The target is a predicted hydrolase from Rhodobacterales, and the sequence shown may be only one domain of it. The binder is a 65-residue minibinder.

Target sequence: MQSKLSHIKHWVFDLDHTLYSPKIRLFDQIEVLMNTYLKKTLNVTQEKAVYLRKYYWEEYGTTLAGLMAEQHVDPKYYLEFVHNINLDNLEENSDLAAHINSLPGDKIIFTNGSRMHAVNVSKALGLYECFSEFYGTEDAMLIPKPQKKAFDTIFELSKINPKQAIMFEDDPRNLVEPFKMGMKTALIGDFLQTEYIHFNAPDLNTFFANELNG

Starting binder sequence: VEFLNPEEKDVKAAELEVYLAELQAQQAALKAQGYPEDSPEARAVRDAINDTHIEIRDVWYAGIL

Computed backbone of the complex, before any changes:
Amino acid sequence: MQSKLSHIKHWVFDLDHTLYSPKIRLFDQIEVLMNTYLKKTLNVTQEKAVYLRKYYWEEYGTTLAGLMAEQHVDPKYYLEFVHNINLDNLEENSDLAAHINSLPGDKIIFTNGSRMHAVNVSKALGLYECFSEFYGTEDAMLIPKPQKKAFDTIFELSKINPKQAIMFEDDPRNLVEPFKMGMKTALIGDFLQTEYIHFNAPDLNTFFANELNG
Amino acid sequence: VEFLNPEEKDVKAAELEVYLAELQAQQAALKAQGYPEDSPEARAVRDAINDTHIEIRDVWYAGIL
Repeated sequence: MQSKLSHIKHWVFDLDHTLYSPKIRLFDQIEVLMNTYLKKTLNVTQEKAVYLRKYYWEEYGTTLAGLMAEQHVDPKYYLEFVHNINLDNLEENSDLAAHINSLPGDKIIFTNGSRMHAVNVSKALGLYECFSEFYGTEDAMLIPKPQKKAFDTIFELSKINPKQAIMFEDDPRNLVEPFKMGMKTALIGDFLQTEYIHFNAPDLNTFFANELNG
Repeated sequence: VEFLNPEEKDVKAAELEVYLAELQAQQAALKAQGYPEDSPEARAVRDAINDTHIEIRDVWYAGIL
């Protein structure tokens, strides 16, 4: 364990594009299901569905938040519908499982997706047994990262001391609040030179090889 | 943010990756010329690089939440 991480007792992982590569294109499937949901639920054209997704995302931060504010939707059914995707392109990652299992303390998932999506993806990757808890947007009162309240809610539920925690994310905007809370921050997939990102790596296996074993 | 179909996403991301490579070359050139990393010139290129990474990411994520 590198000295920079010797104080870490809580390892917090984003799910999508952090535990697996965006090259798998799972989000293409989710996007199709989001459009299908809107067309059926609101009786709108494909073009209008795309417009509404953009409008809700810009005005409310997420499509679900916009649907909840302006329509009468069941958020549980929405999340089940849009995450009902094919996971056959995901492969078990035994090297990553070994890295995560070697970490001292708690390992958890914190995603803006549904809890069940986190479970299903983790099983397909062979990582399900590595994590003690799976927190979806349902657990954050449907409030998404990067909003402060999402982090406050999840870290209170999980009893995480941010000063003894690290956050792994593929979206740099989701690392600003963790940094302010005193967490270590790791950006996965991209590289940004900025004060609120402590580590950059192209993937988690590379991160662990460089920072824990190298 | 413009919502793109899968083929349009590939094209837009490739365009931004070319631009990113140009910015990275500018950054390397400034370093080779002895510009400090905190100089206005170096900061401007770094900020543009960071913005471009975020823009590439938004090609893939806009409207998916």

The structures and binding effects described here are all computed; they are plausible, but none has been measured.

## Variant 1: V1L

V1L, at the start of the binder's N-terminal loop, is predicted to be neutral, so the starting design remains the current lead. Binder Val1 packs on target Trp57, and its backbone hydrogen-bonds to target Lys54. In the variant, Leu1 packs on Lys54 instead, and both earlier contacts are gone. Valine and leucine are both greasy and close in size, which probably explains why the exchange costs so little.

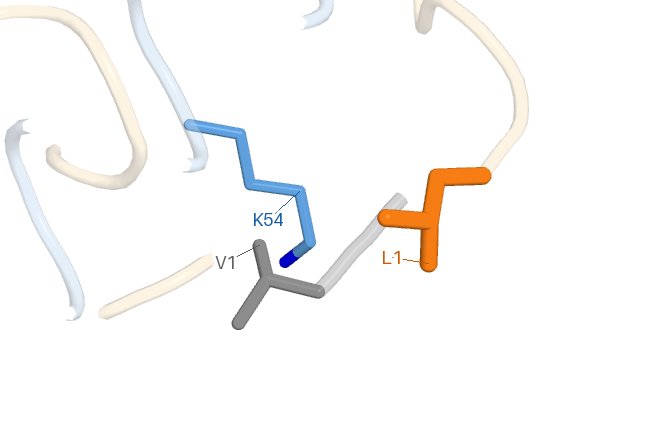
Close-up of V1L, with the old binder laid onto the new pose: the old side chain is gray, the new one orange and target residue Lys54 blue. The close-ups each come from a single predicted structure, whose polar contacts are dashed; the description keeps to bonds found in a majority of the models.

## Variant 2: A62L

A62L, in the binder's C-terminal loop, is expected to make no real difference, and the starting design is still the current lead. Ala62 packs on the target's Trp57, and the larger Leu62 does the same. Binder Phe3 also comes to rest on Trp57 in this model. The position seems to have room for a medium-sized aliphatic side chain, but the added bulk brings no predicted gain.

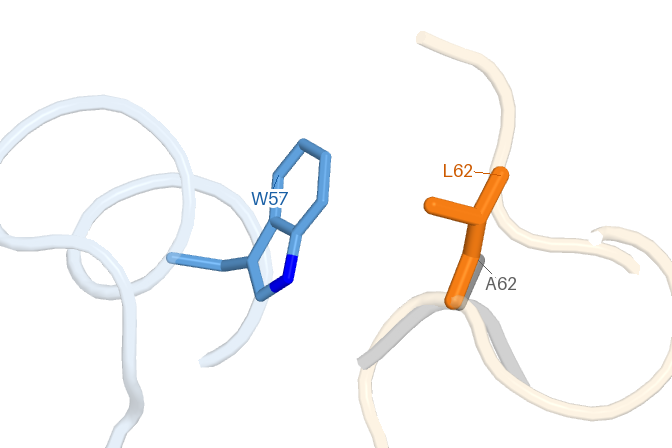
Close-up of A62L beside target residue Trp57.

## Variant 3: Y61F

With Y61F, near the end of the binder's second helix, the modelled interaction gets stronger. The mutation is carried forward, and the design with Phe61 becomes the current lead. Tyr61 hydrogen-bonds to target His17 and Asp170 and packs on His17, Phe27 and Asp170. Phe61 gives up both hydrogen bonds and its packing on Asp170, keeps His17 and Phe27, and adds Pro22. Elsewhere, binder Asp58 now packs on Trp57 and Ile64 on Met34. The two side chains differ only by a hydroxyl, so the likely reading is that a purely nonpolar ring suits this pocket better, even at the price of two hydrogen bonds.

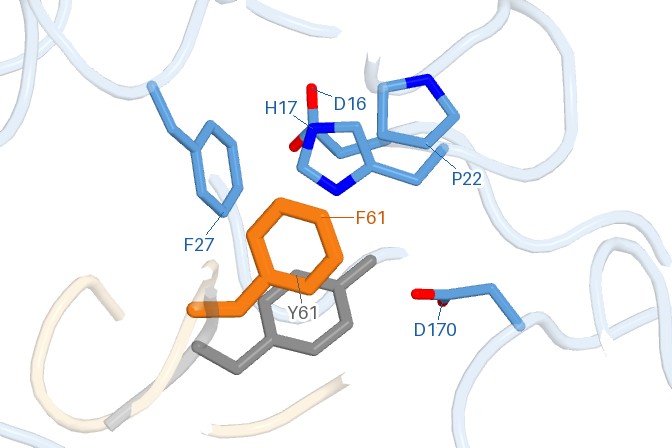
Close-up of Y61F with target residues Asp16, His17, Pro22, Phe27 and Asp170.

## Variant 4: I54V

The predicted effect of I54V, in the middle of the binder's second helix, is negative, and the current lead keeps Ile54. That isoleucine packs on target Pro172 and Leu192. Val54 has only marginal contact with Pro172 and Arg173 and no longer reaches Leu192, while Asp58 loses its packing on Trp57. Valine is one methylene shorter, which probably leaves this greasy spot underfilled.

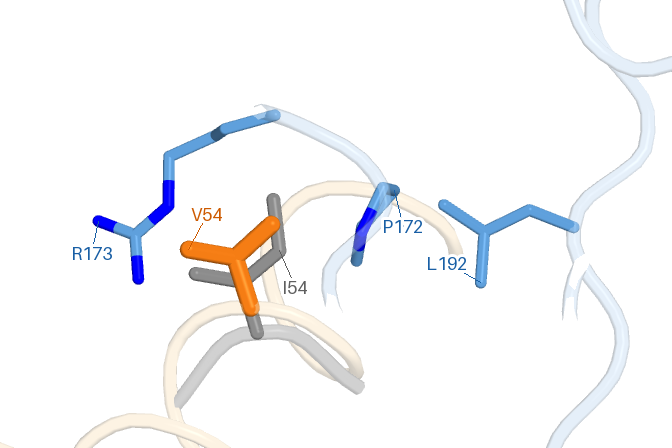
Close-up of I54V with target residues Pro172, Arg173 and Leu192.

## Variant 5: A62F

A62F returns to the loop position beside target Trp57, and it is predicted to be strongly damaging. The current lead keeps Ala62. For this variant the modelling does not settle on a trustworthy placement of the binder, so there are no reliable new contacts to compare with alanine's packing on Trp57. Since leucine is tolerated here, greasiness is unlikely to be the problem; the size or shape of the phenylalanine ring is a likelier one.

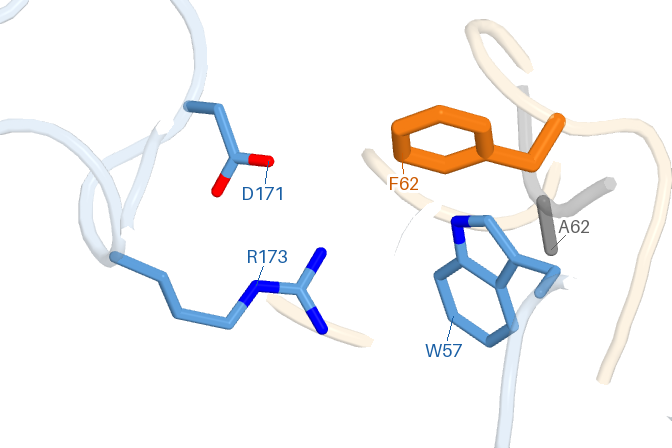
Close-up of A62F, with the variant laid onto the earlier design's pose, and target residues Trp57, Asp171 and Arg173.

## Variant 6: I64R

I64R, in the C-terminal loop, is expected to hurt badly, so Ile64 stays in the current lead. Ile64 packs on target Phe27, Ile30, Glu31 and Met34. Arg64 abandons all four and forms a salt bridge with Asp171, where it also sits near the like-charged Arg173. Several neighbors shift too: Phe61 trades Pro22 for Asp170, and the backbone of Gly63 loses its hydrogen bond to Arg53. Lys9 and Pro6 pick up new polar contacts, with Asp28 and Arg25. One plausible reason for the large loss is that a charged side chain cannot replace isoleucine's nonpolar packing, and the new salt bridge does not make up for it.

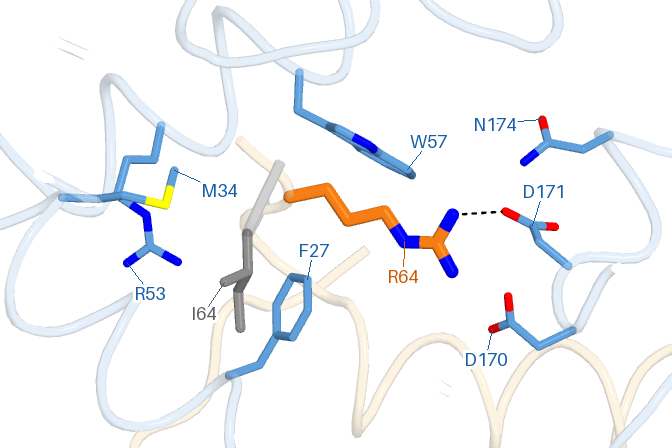
Close-up of I64R with target residues Phe27, Met34, Arg53, Trp57, Asp170, Asp171 and Asn174.

## Variant 7: R46K

R46K, early in the binder's second helix, weakens the modelled interaction, and the current lead keeps Arg46. The contacts do not show why: Arg46 packs on target Gln193, and so does Lys46. Both side chains are long and positively charged, so the loss must come from something subtler than a missing contact or a change of charge.

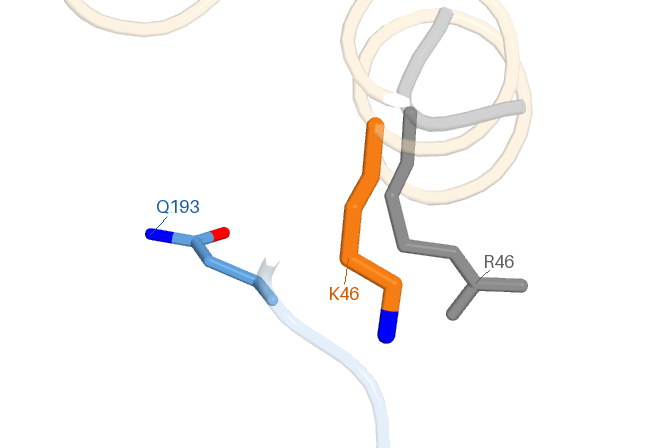
Close-up of R46K beside target residue Gln193.

## Variant 8: R57E

R57E, in the second half of the same helix, is predicted to be damaging, and Arg57 remains in the current lead. Arg57 forms salt bridges with target Asp170 and Asp171, though it also lies close to the like-charged Arg173. Glu57 still packs on both aspartates, but now its negative charge faces theirs and that of Asp190. Other contacts move as well, including the loss of Ile54's packing on Leu192. The charge reversal is the simplest explanation: attraction becomes repulsion.

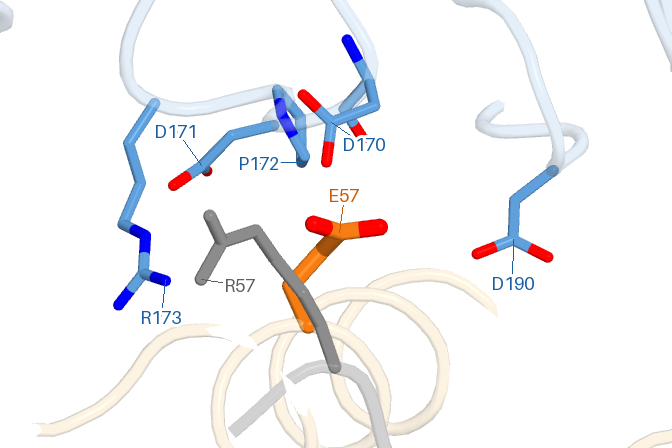
Close-up of R57E with target residues Asp170, Asp171, Pro172, Arg173 and Asp190.

## Variant 9: F3L

F3L, in the N-terminal loop, improves the modelled interface. It is carried forward, so the current lead is now Y61F/F3L. Phe3 packs on target Val50, Arg53 and Lys54, and Leu3 touches the same three residues. The model even loses two contacts elsewhere, the hydrogen bond from Val1's backbone to Lys54 and the salt bridge between Asp10 and Arg25. The listed contacts therefore do not account for the gain; they show only that this spot does not need an aromatic ring.

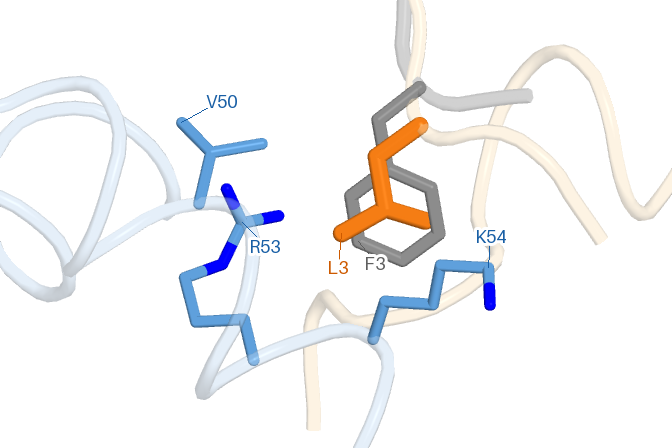
Close-up of F3L with target residues Val50, Arg53 and Lys54.

## Variant 10: L65V

At the binder's last residue, L65V brings a large predicted loss, and the current lead keeps Leu65. The leucine packs on target Thr62 and Asn112, and its backbone hydrogen-bonds to the backbone of Thr63. Val65 keeps the backbone bond and the contact with Thr62 but does not reach Asn112. Ile54 also loses Pro172, and Ile64 loses Met34. Valine's shorter side chain probably explains the lost reach, though such a small trim hardly seems enough to account for the whole drop.

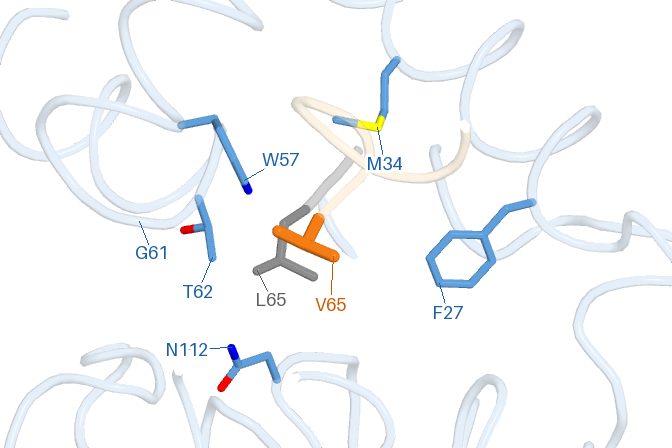
Close-up of L65V with target residues Phe27, Met34, Trp57, Gly61, Thr62 and Asn112.

## Variant 11: R57M

R57M is a second mutation at the helix position facing Asp170 and Asp171, and it is expected to hurt. Arg57 stays in the current lead. Met57 still packs on Asp171, but an uncharged side chain cannot form either salt bridge. Asp10 regains its salt bridge with Arg25, while Gln27 loses a hydrogen bond to Gln193 and Phe61 loses Pro22. Methionine is long and flexible, so the missing positive charge is the likelier cause.

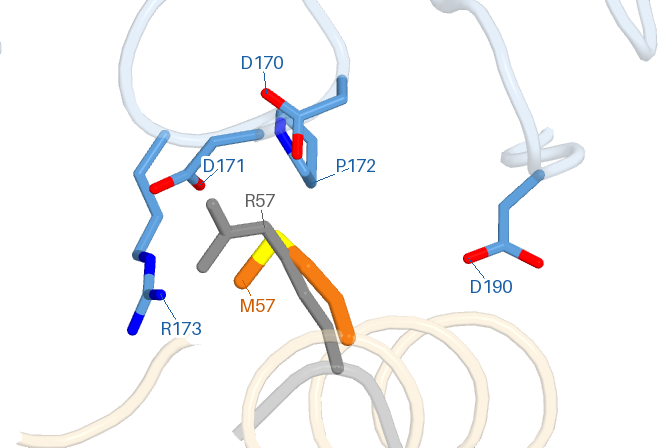
Close-up of R57M with target residues Asp170, Asp171, Pro172, Arg173 and Asp190.

## Variant 12: R46P

R46P puts proline into the binder's second helix, and the modelled interface deteriorates sharply. The current lead is unchanged. Arg46's packing on target Gln193 disappears, and Pro46 makes no lasting contact of its own. The damage spreads along the helix: Asn50 loses its side-chain hydrogen bond to the backbone of Gln193, and Ile54 loses both Pro172 and Leu192. Proline disrupts helices, so a disturbed helix is a reasonable explanation for losses so far from the mutation.

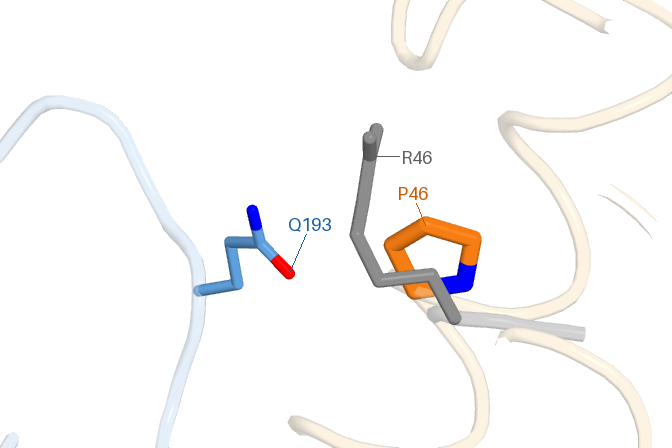
Close-up of R46P beside target residue Gln193.

## Variant 13: V1R

V1R, back at the first residue, is predicted to be unfavorable, and the current lead keeps Val1. In this lead, Val1 packs on target Trp57 and its backbone hydrogen-bonds to Glu58. With Arg1, the backbone bond goes to Lys54 instead and the packing on Trp57 is lost. V1L also gives up Trp57 without a predicted penalty, so that loss alone is a weak explanation. Placing a positive charge near Lys54 may be what hurts.

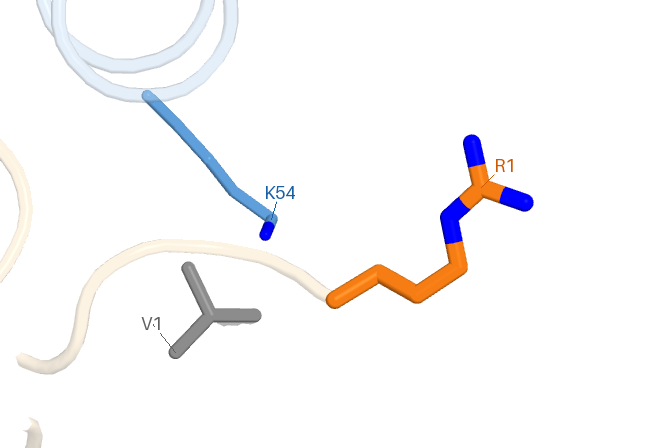
Close-up of V1R, with the old binder laid onto the new pose, and target residue Lys54.

## Variant 14: I54R

I54R, at the mid-helix position already tried as valine, is predicted to be severely damaging. Ile54 remains in the current lead. Its packing on target Pro172 and Leu192 vanishes, and Arg54 finds no stable partner on the target. Nearby, His53 trades its contacts with Leu192 and the backbone of Phe191 for packing on Phe191's side chain, and Gln27 loses Gln193. New polar contacts to Arg25 from Pro6 and Asp10 do not rescue the variant. A long charged side chain is probably a poor substitute for a greasy one here.

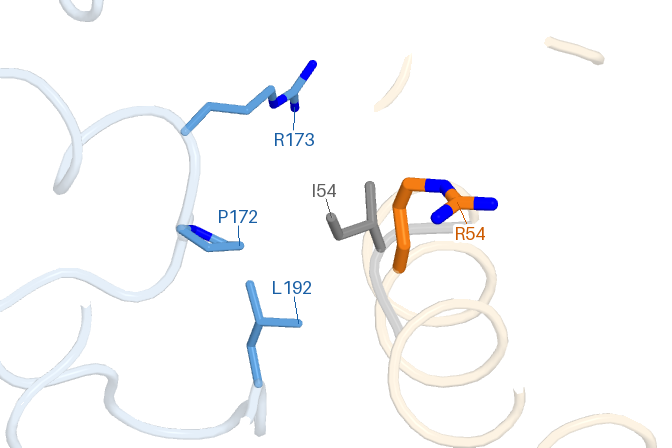
Close-up of I54R with target residues Pro172, Arg173 and Leu192.

## Variant 15: R57A

Replacing Arg57 with alanine weakens the modelled interaction greatly, so the arginine stays in the current lead. Ala57 loses the salt bridges with target Asp170 and Asp171 and only grazes Arg173. Ile54, Phe61 and Ile64 each lose a packing contact as well. Alanine removes length as well as charge, which may be why it fares worse than methionine or glutamate, both of which still touch Asp171.

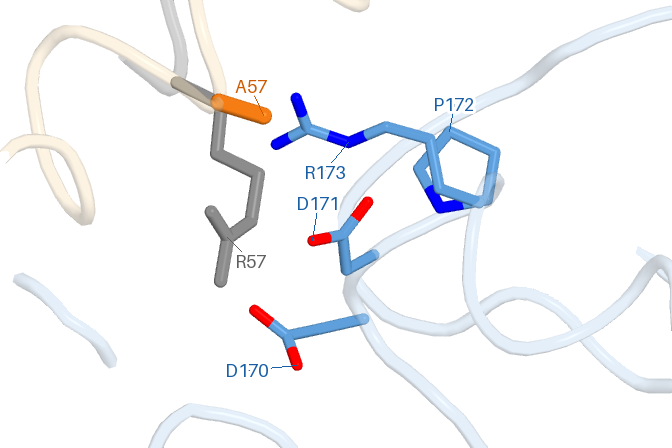
Close-up of R57A with target residues Asp170, Asp171, Pro172 and Arg173.

## Variant 16: D10E

D10E, in the binder's first helix, is predicted to be advantageous and is carried forward. In the lead it modifies, Asp10 makes only slight contact with target Arg25; Glu10 forms a salt bridge with it. Both side chains are negatively charged, but glutamate is one methylene longer, which probably helps it reach the arginine.

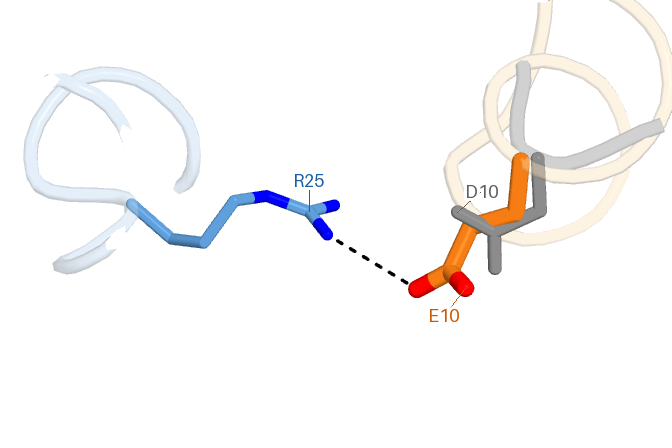
Close-up of D10E beside target residue Arg25.

## The final design

The best design overall is Y61F/F3L/D10E, with a modelled interaction far stronger than that of the starting design.

Final binder sequence: VELLNPEEKEVKAAELEVYLAELQAQQAALKAQGYPEDSPEARAVRDAINDTHIEIRDVWFAGIL

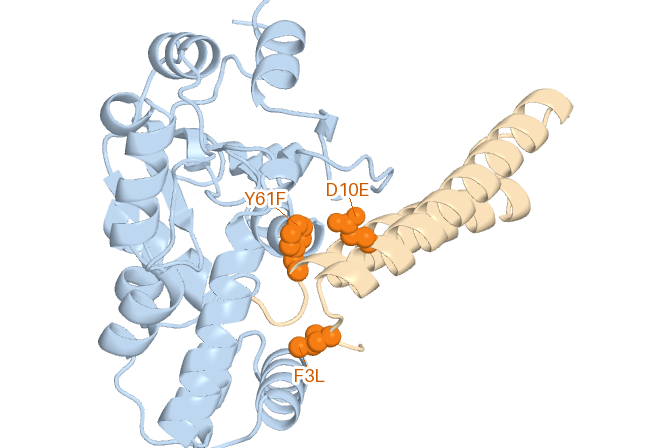
The whole final complex, with the target in pale blue, the binder in pale orange and the side chains that differ from the start as orange spheres.

## What this target wants from a binder

The predictions favor a nonpolar core with charges placed around it. Position 54 needs a full-sized aliphatic side chain against Pro172 and Leu192: valine falls short and arginine does far worse. Position 64 favors isoleucine against Phe27, Ile30 and Met34, and position 65 favors leucine over valine. At position 61, phenylalanine beats tyrosine beside His17, Pro22 and Phe27. Leucine is preferred to phenylalanine at position 3, for reasons the contacts leave open.

The charged positions need both the right sign and enough reach. Position 57 calls for arginine facing Asp170 and Asp171; glutamate, methionine and alanine all lose ground. Position 10 favors glutamate, long enough to pair with Arg25. Position 46 prefers arginine, even over lysine, although the contacts do not say why.

Around Trp57, small or medium aliphatic side chains are the safer choice. Position 62 accepts alanine or leucine but not phenylalanine, and position 1 accepts valine or leucine but not arginine. The predictions also advise against proline at position 46 within the second helix, charge in place of the greasy contacts at 54 and 64, and negative charge facing the aspartates.